# Shaping a minibinder against an ABC transporter ATPase

The target is an ABC transporter ATPase from a Flammeovirgaceae bacterium, or possibly one domain of it.

Target sequence: MNYLLDQMPDEARLWVYQSERQFTGDELEVIKEKIEFFLFSWAAHGTSLKPAYRIVHNQVIVLAVDEVRHWASGCSIDDSVNFIRSLEKELGLSLLDRGQLGFLINDRLVIKPLKFIKAAIESGQIKSDDILLNNAVADVGSFKNSWEQRVDNSWLKRYLA

Starting minibinder: DREELREELDEHMERLQERWEEFKRRFRGAESFERFARKADEPLRDKEEFIRRRRAQGEDEEDAMESFDWFSFFLELAMERFEEREERRRQ

Every structure and every effect on binding described here comes from computation, not experiment.

## Round 1: Arg35→Glu

Is binding tighter or looser after Arg35→Glu in the binder's second helix? Far looser, by prediction. Arg35 rests against the target's Phe37, and with glutamate there the binder finds no reliable placement. Shortening the side chain and reversing its charge could each be responsible. The starting design remains the template, the best so far, on which the next substitution is made.

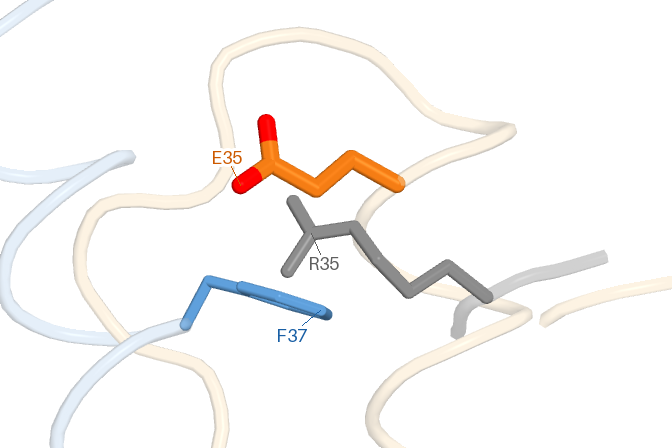
Arg35→Glu beside target Phe37, with the variant laid onto the earlier pose, the old side chain gray, the new one orange and the target's residues blue. Each close-up shows one of several predicted models, with close polar atoms joined by dashes; the discussion ignores those that don't recur across predictions.

## Round 2: Asp46→Ala

Could you say whether Asp46→Ala, also in helix 2, is a favourable change? Yes, it is predicted to be highly favourable. Aspartate has no lasting contact with the target, whereas alanine packs against His45 in a target loop.

The binder also shifts. Its Glu42 now hydrogen-bonds to His45 and its Ala40 meets target Phe37. Binder Phe36 leaves target Phe40, while binder Lys39 leaves Phe40 and Ser41 and approaches the target's Lys34. Replacing an unpartnered charge with a small methyl group probably lets the helix settle against the loop. This design becomes the template.

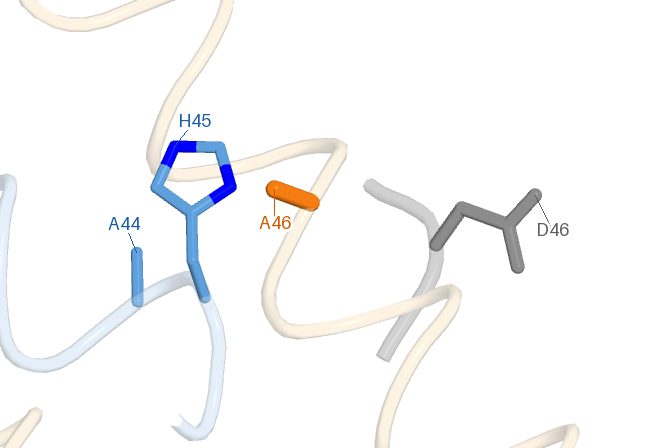
Asp46→Ala with target Ala44 and His45, the old binder laid onto the new pose.

## Round 3: Lys39→Leu

What is your verdict on Lys39→Leu in helix 2: a help, a hindrance or neither? A major predicted hindrance. Lys39 lies near the like charge of target Lys34, so removing it might seem attractive. But it also packs on target Phe37, and the leucine variant has no convincing bound arrangement. As at position 35, a long, positive side chain may suit the neighbourhood of this aromatic ring.

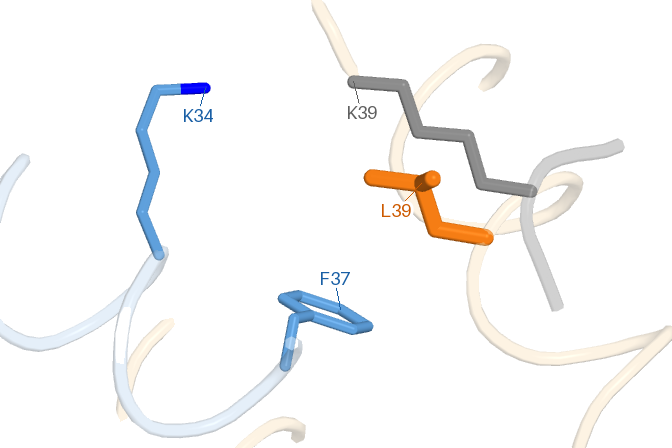
Lys39→Leu with target Lys34 and Phe37.

## Round 4: Phe50→Val

Can Phe50→Val in helix 2 be regarded as beneficial? No, it is computed to be inconsequential. The phenylalanine only grazes the target's Ala44 and Gly46. Valine packs on target His45 instead, and binder Arg54 gains contact with target Thr47. The ring apparently contributes little that a smaller hydrophobic group cannot replace. The template keeps Phe50.

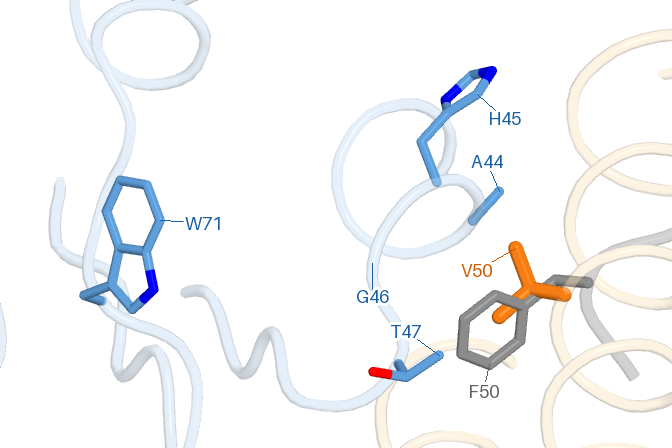
Phe50→Val with target Ala44, His45, Gly46, Thr47 and Trp71.

## Round 5: Arg85→Ala

Tighter or looser after Arg85→Ala, in the binder's third helix? The prediction is much looser. Arg85 lies against target Glu33 and forms a salt bridge with it, while alanine has neither the reach nor the charge to do so. Binder Trp70 gains packing on target Pro51, but that does not compensate. The ion pair appears to be an important anchor.

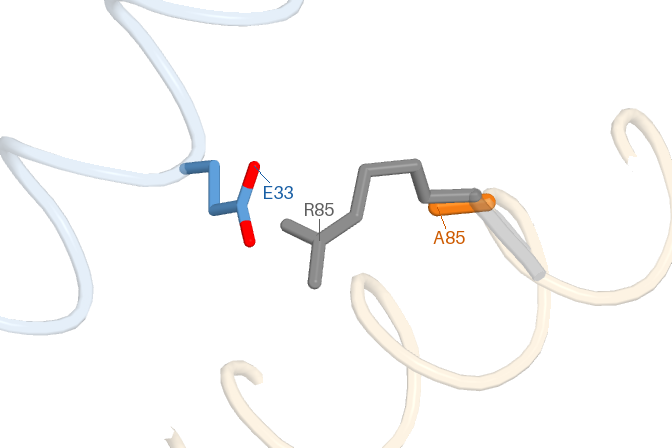
Arg85→Ala with target Glu33.

## Round 6: Phe74→Tyr

Would you call Phe74→Tyr, in the middle of helix 3, favourable? It is predicted to be neutral. Phe74 sits among the target's hydrophobic Met1, Leu39, Phe40 and Pro51. Tyrosine loses Met1, keeps the others and adds a hydrogen bond to the Pro51 backbone. The hydroxyl seems tolerated, but its bond may only repay the cost of taking it out of water. Phe74 stays.

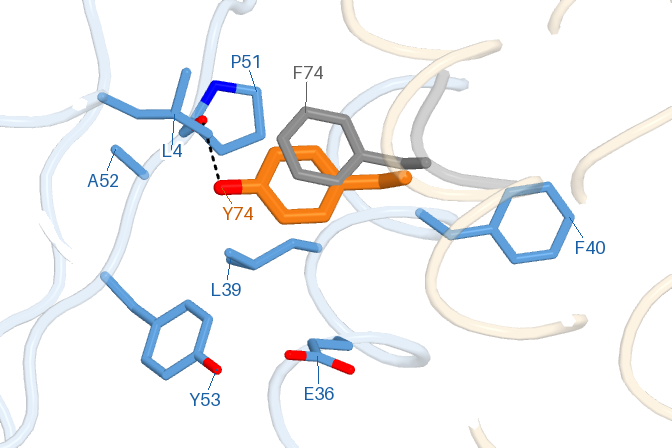
Phe74→Tyr with target Leu4, Glu36, Leu39, Phe40, Pro51, Ala52 and Tyr53.

## Round 7: Phe74→Met

And your verdict on Phe74→Met: help, hindrance or neither? A large hindrance to predicted binding. Methionine still reaches target Met1 and Leu39 but loses Phe40 and Pro51, which both aromatic residues touch. Binder Phe73 picks up target Tyr3, yet binder Ala40 parts from target Phe37 and binder Leu77 from target Glu36. A broad, flat ring seems to span this patch in a way that a slender chain cannot.

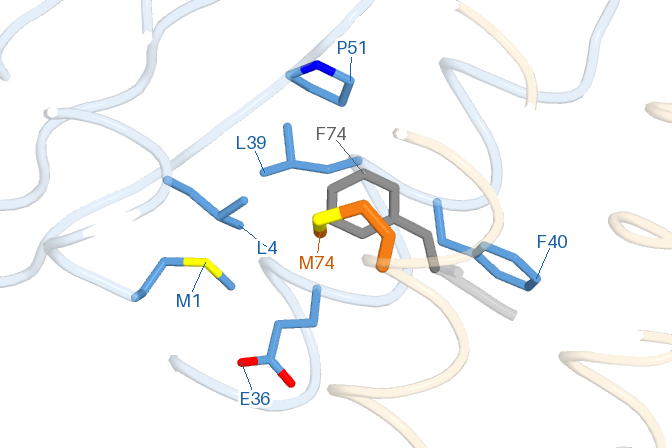
Phe74→Met with target Met1, Leu4, Glu36, Leu39, Phe40 and Pro51.

## Round 8: Leu77→His

Does Leu77→His, a turn further along helix 3, benefit engagement of the target? No, it is modelled as strongly detrimental. Both side chains pack on target Met1 and Glu36, and histidine even hydrogen-bonds to Glu36. Binder Trp70 also gains a bond to the target's Pro51 backbone. Against this, binder Ala40 loses its packing on target Phe37, and binder Arg85 its packing on target Glu33. Perhaps a polar ring fits poorly here and unsettles the binder, though the contacts hardly explain so large a loss.

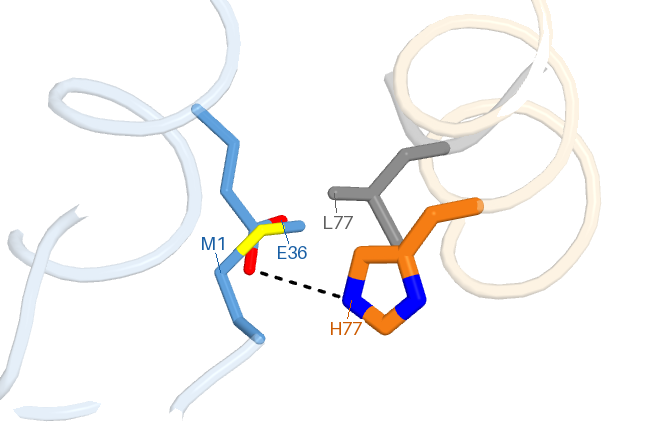
Leu77→His with target Met1 and Glu36.

## Round 9: Lys47→Arg

Does Lys47→Arg in helix 2 make binding tighter or looser? Looser, the prediction says. Lys47 packs on target Ala44 and hydrogen-bonds to the backbone of target Ala43. Arginine does the same and also bonds to the backbone of target Gly46. Yet the Ala40 and Arg85 packing lost in round 8 disappears here too. The bulkier tip may gain its local bond at the expense of the wider fit.

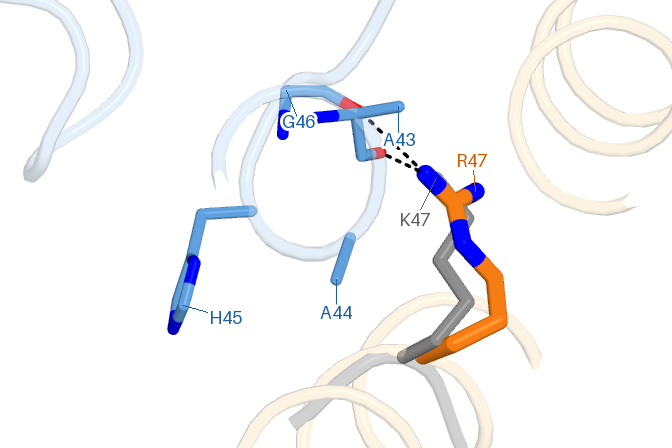
Lys47→Arg with target Ala43, Ala44, His45 and Gly46.

## Round 10: Arg88→Asn

Can you tell whether Arg88→Asn, near the end of helix 3, is favourable? In the calculation it is neither favourable nor harmful. Arg88 forms a salt bridge with target Glu29, and asparagine makes no persistent contact. Unlike the pair at position 85, this one seems dispensable, perhaps because a helix end is mobile and exposed to water. The template retains Arg88.

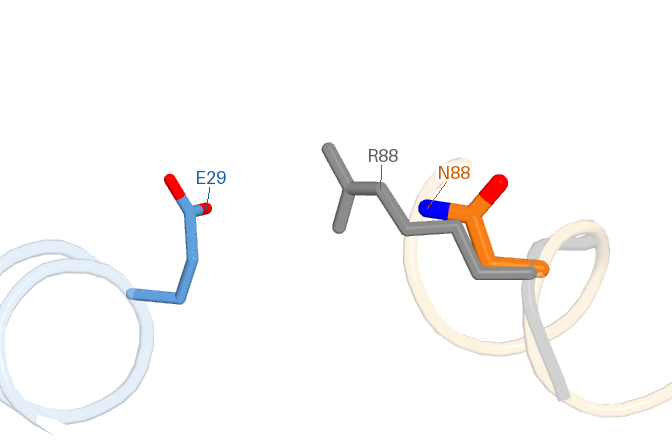
Arg88→Asn with target Glu29.

## Round 11: Arg81→Leu

How would you judge Arg81→Leu in helix 3: help, hindrance or neither? A severe hindrance, as predicted. Arg81 lies along Lys32 and Glu33 of a target helix and forms a salt bridge with its Glu36. With leucine, no trustworthy complex emerges. This largely acidic surface probably needs both the length and the positive charge of arginine.

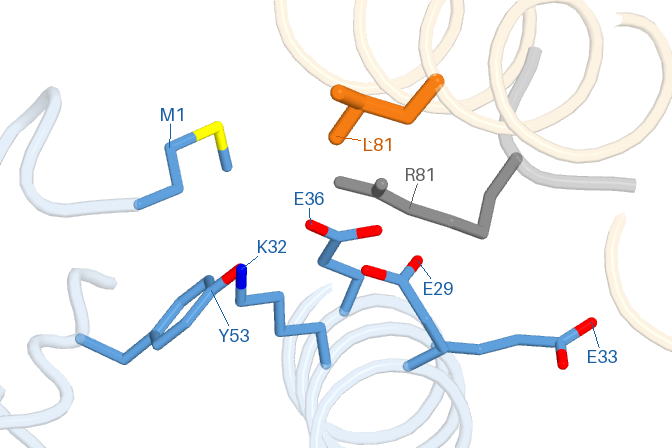
Arg81→Leu with target Met1, Glu29, Lys32, Glu33, Glu36 and Tyr53.

## Round 12: Phe74→Val

Can Phe74→Val be counted as beneficial? No, it is expected to be very detrimental. The ring that covers target Met1, Leu39, Phe40 and Pro51 gives way to a short, branched group, and the binder no longer docks reliably. Together with tyrosine and methionine, this suggests that position 74 needs aromatic size and shape as well as hydrophobicity.

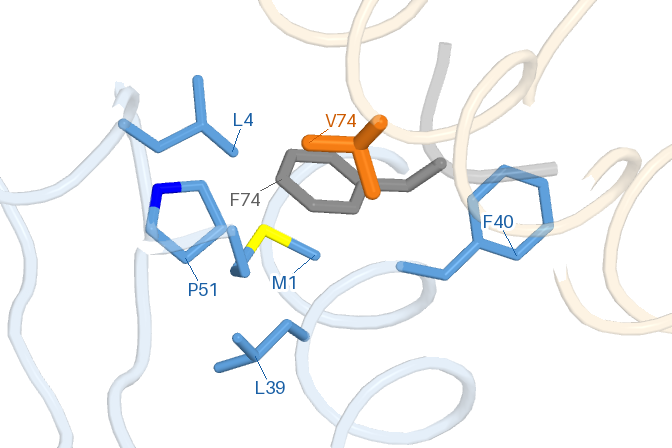
Phe74→Val with target Met1, Leu4, Leu39, Phe40 and Pro51.

## Round 13: Arg54→Ile

Tighter or looser with Arg54→Ile, late in helix 2? Neither, really, by prediction. In the starting design Arg54 hydrogen-bonds to the target backbone at Ala43 and Thr47, but in the current template it has no regular partner. Isoleucine merely brushes Thr47. There seems little to lose or gain, and Arg54 remains.

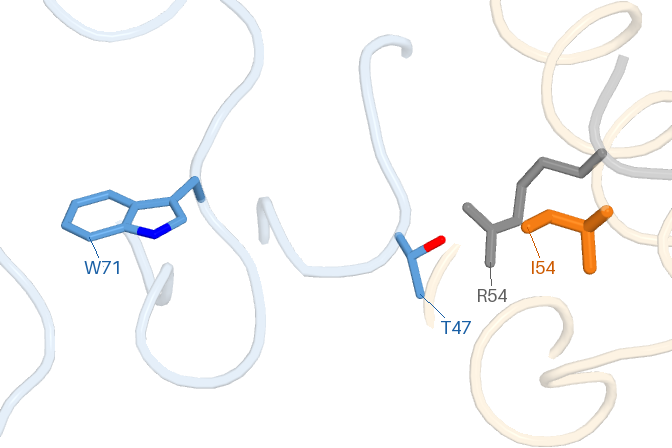
Arg54→Ile with target Thr47 and Trp71.

## Round 14: Phe71→Met

Might Phe71→Met in helix 3 be a favourable change? Yes, with a large predicted gain. Both residues pack on target Phe40, Ala43 and Ala44, so the differences lie elsewhere. Binder Pro43 now meets target His45, binder Leu44 meets target Phe40, and binder Trp70 hydrogen-bonds to the target's Pro51 backbone, although Arg85 gives up its packing on target Glu33.

A slim, flexible methionine plausibly fills the site while letting its neighbours close in. This design, carrying Ala46 and Met71, becomes the template.

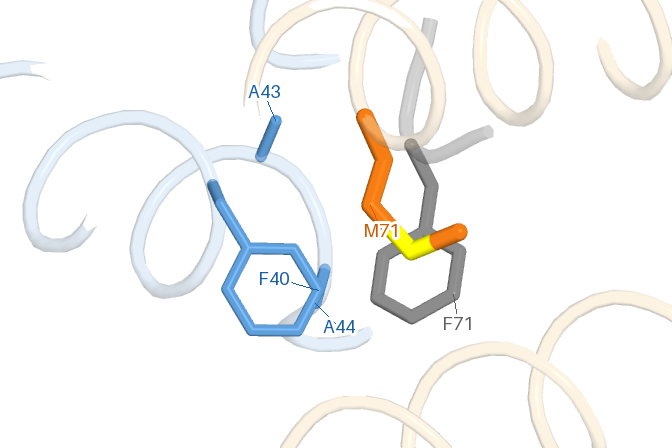
Phe71→Met with target Phe40, Ala43 and Ala44.

## Round 15: Trp70→Val

What do you make of Trp70→Val in helix 3: help, hindrance or neither? A computed hindrance. Trp70 packs on the target's Leu4 and on Lys50 and Pro51 of a target strand, and it hydrogen-bonds to the Pro51 backbone. Valine keeps the strand packing but loses Leu4 and the bond, presumably because it is short and has no side-chain donor. A new contact between binder Phe73 and target Tyr3 does not make up the difference.

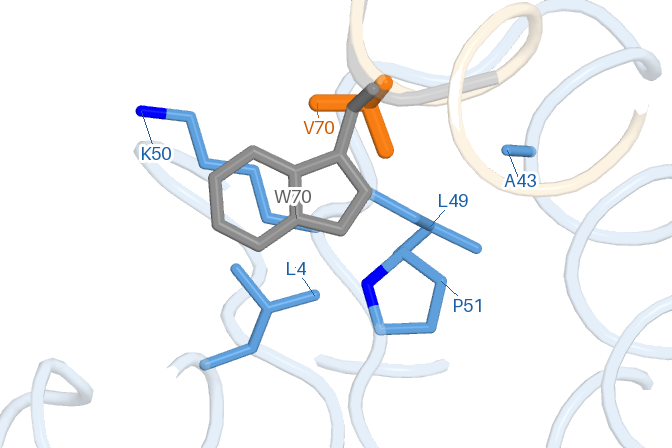
Trp70→Val with target Leu4, Ala43, Leu49, Lys50 and Pro51.

## Round 16: Lys47→Phe

Is Lys47→Phe beneficial for engaging the target? No, the modelled effect is sharply detrimental. In this template Lys47 hydrogen-bonds to the target backbone at Ala43 and Thr47, and its own backbone bonds to that of target Ala44. Phenylalanine keeps only the packing on Ala44. Binder Phe50 also leaves Thr47, and Trp70 loses its bond to target Pro51. Since arginine falls short too, the site seems to prefer a slender chain with a compact, hydrogen-bonding tip.

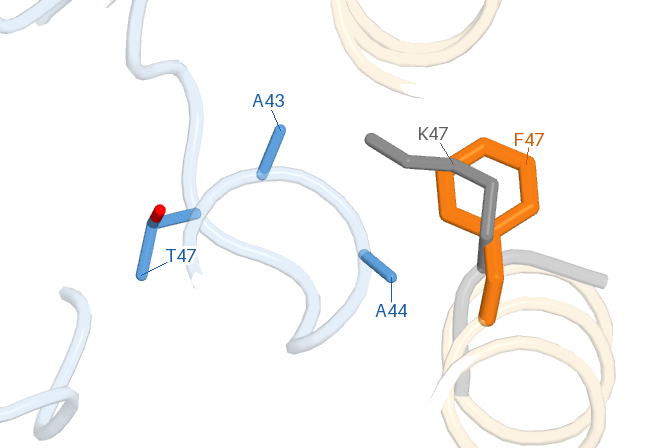
Lys47→Phe with target Ala43, Ala44 and Thr47.

## Round 17: Trp70→Gln

Is the complex tighter or looser after Trp70→Gln? Predicted to be looser. Glutamine can donate hydrogen bonds, but it does not reproduce tryptophan's bond to the target backbone. It loses target Leu4 and Pro51 and packs only on Lys50. Taken with valine, this suggests that tryptophan succeeds by combining a wide surface with a well-placed donor.

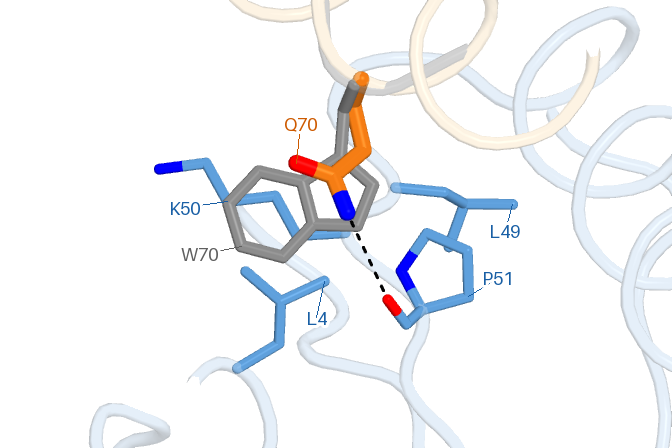
Trp70→Gln with target Leu4, Leu49, Lys50 and Pro51.

## Round 18: Met71→Ile

Would you say Met71→Ile is favourable? No, it is unfavourable for predicted binding. Isoleucine touches the same target residues, Phe40, Ala43 and Ala44, but binder Ala40 loses contact with Phe40. Phenylalanine, methionine and isoleucine all share those partners, so shape is the likely distinction: an unbranched chain may adapt where a ring or a branch cannot. Met71 stays.

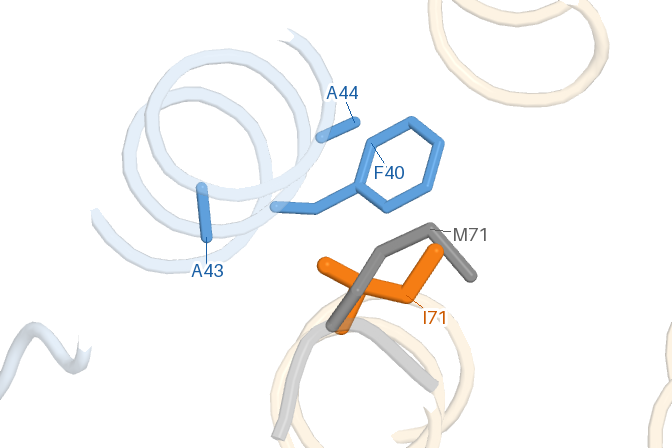
Met71→Ile with target Phe40, Ala43 and Ala44.

## What this target wants from a binder

The best design is that of round 14, which carries Asp46→Ala and Phe71→Met. Its interface is modelled with confidence, and its predicted binding is far better than that of the start.

Final minibinder: DREELREELDEHMERLQERWEEFKRRFRGAESFERFARKADEPLRAKEEFIRRRRAQGEDEEDAMESFDWMSFFLELAMERFEEREERRRQ

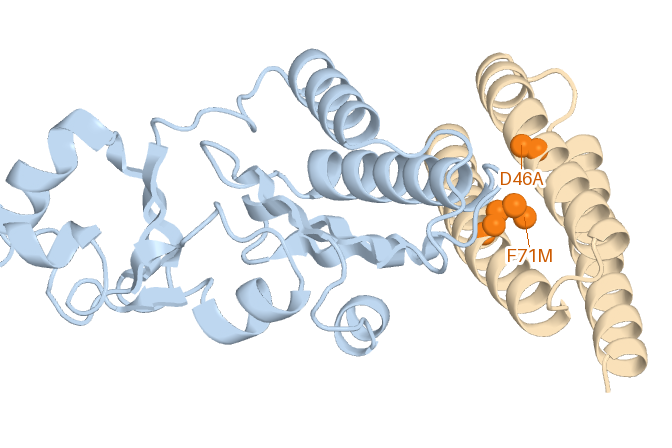
The whole final complex, with the target pale blue, the binder pale orange and the side chains that differ from the start as orange spheres.

The predictions favour a hydrophobic centre on binder helix 3, shaped to the target surface around Leu4, Leu39, Phe40 and Pro51. That means tryptophan at 70, flexible methionine at 71, phenylalanine or tyrosine at 74, and leucine over histidine at 77. Further along, arginines at 81 and 85 pair with the target's Glu36 and Glu33.

On helix 2, they favour a small, uncharged residue at 46 against target His45, and lysine at 47 to bond with the nearby target backbone. Arg35 and Lys39 are best kept, although Arg35 shows no steady target contact in the final complex. Binder positions 50, 54 and 88 tolerate the substitutions tried.

The predictions argue against shrinking the rings at 70 and 74, adding bulk at 47, or removing the positive side chains at 35, 39, 81 and 85. Nor do they reward a new hydrogen bond for its own sake: those made by Tyr74, His77 and Arg47 bring no gain, while both improvements come from smaller side chains that appear to let the whole interface fit more closely.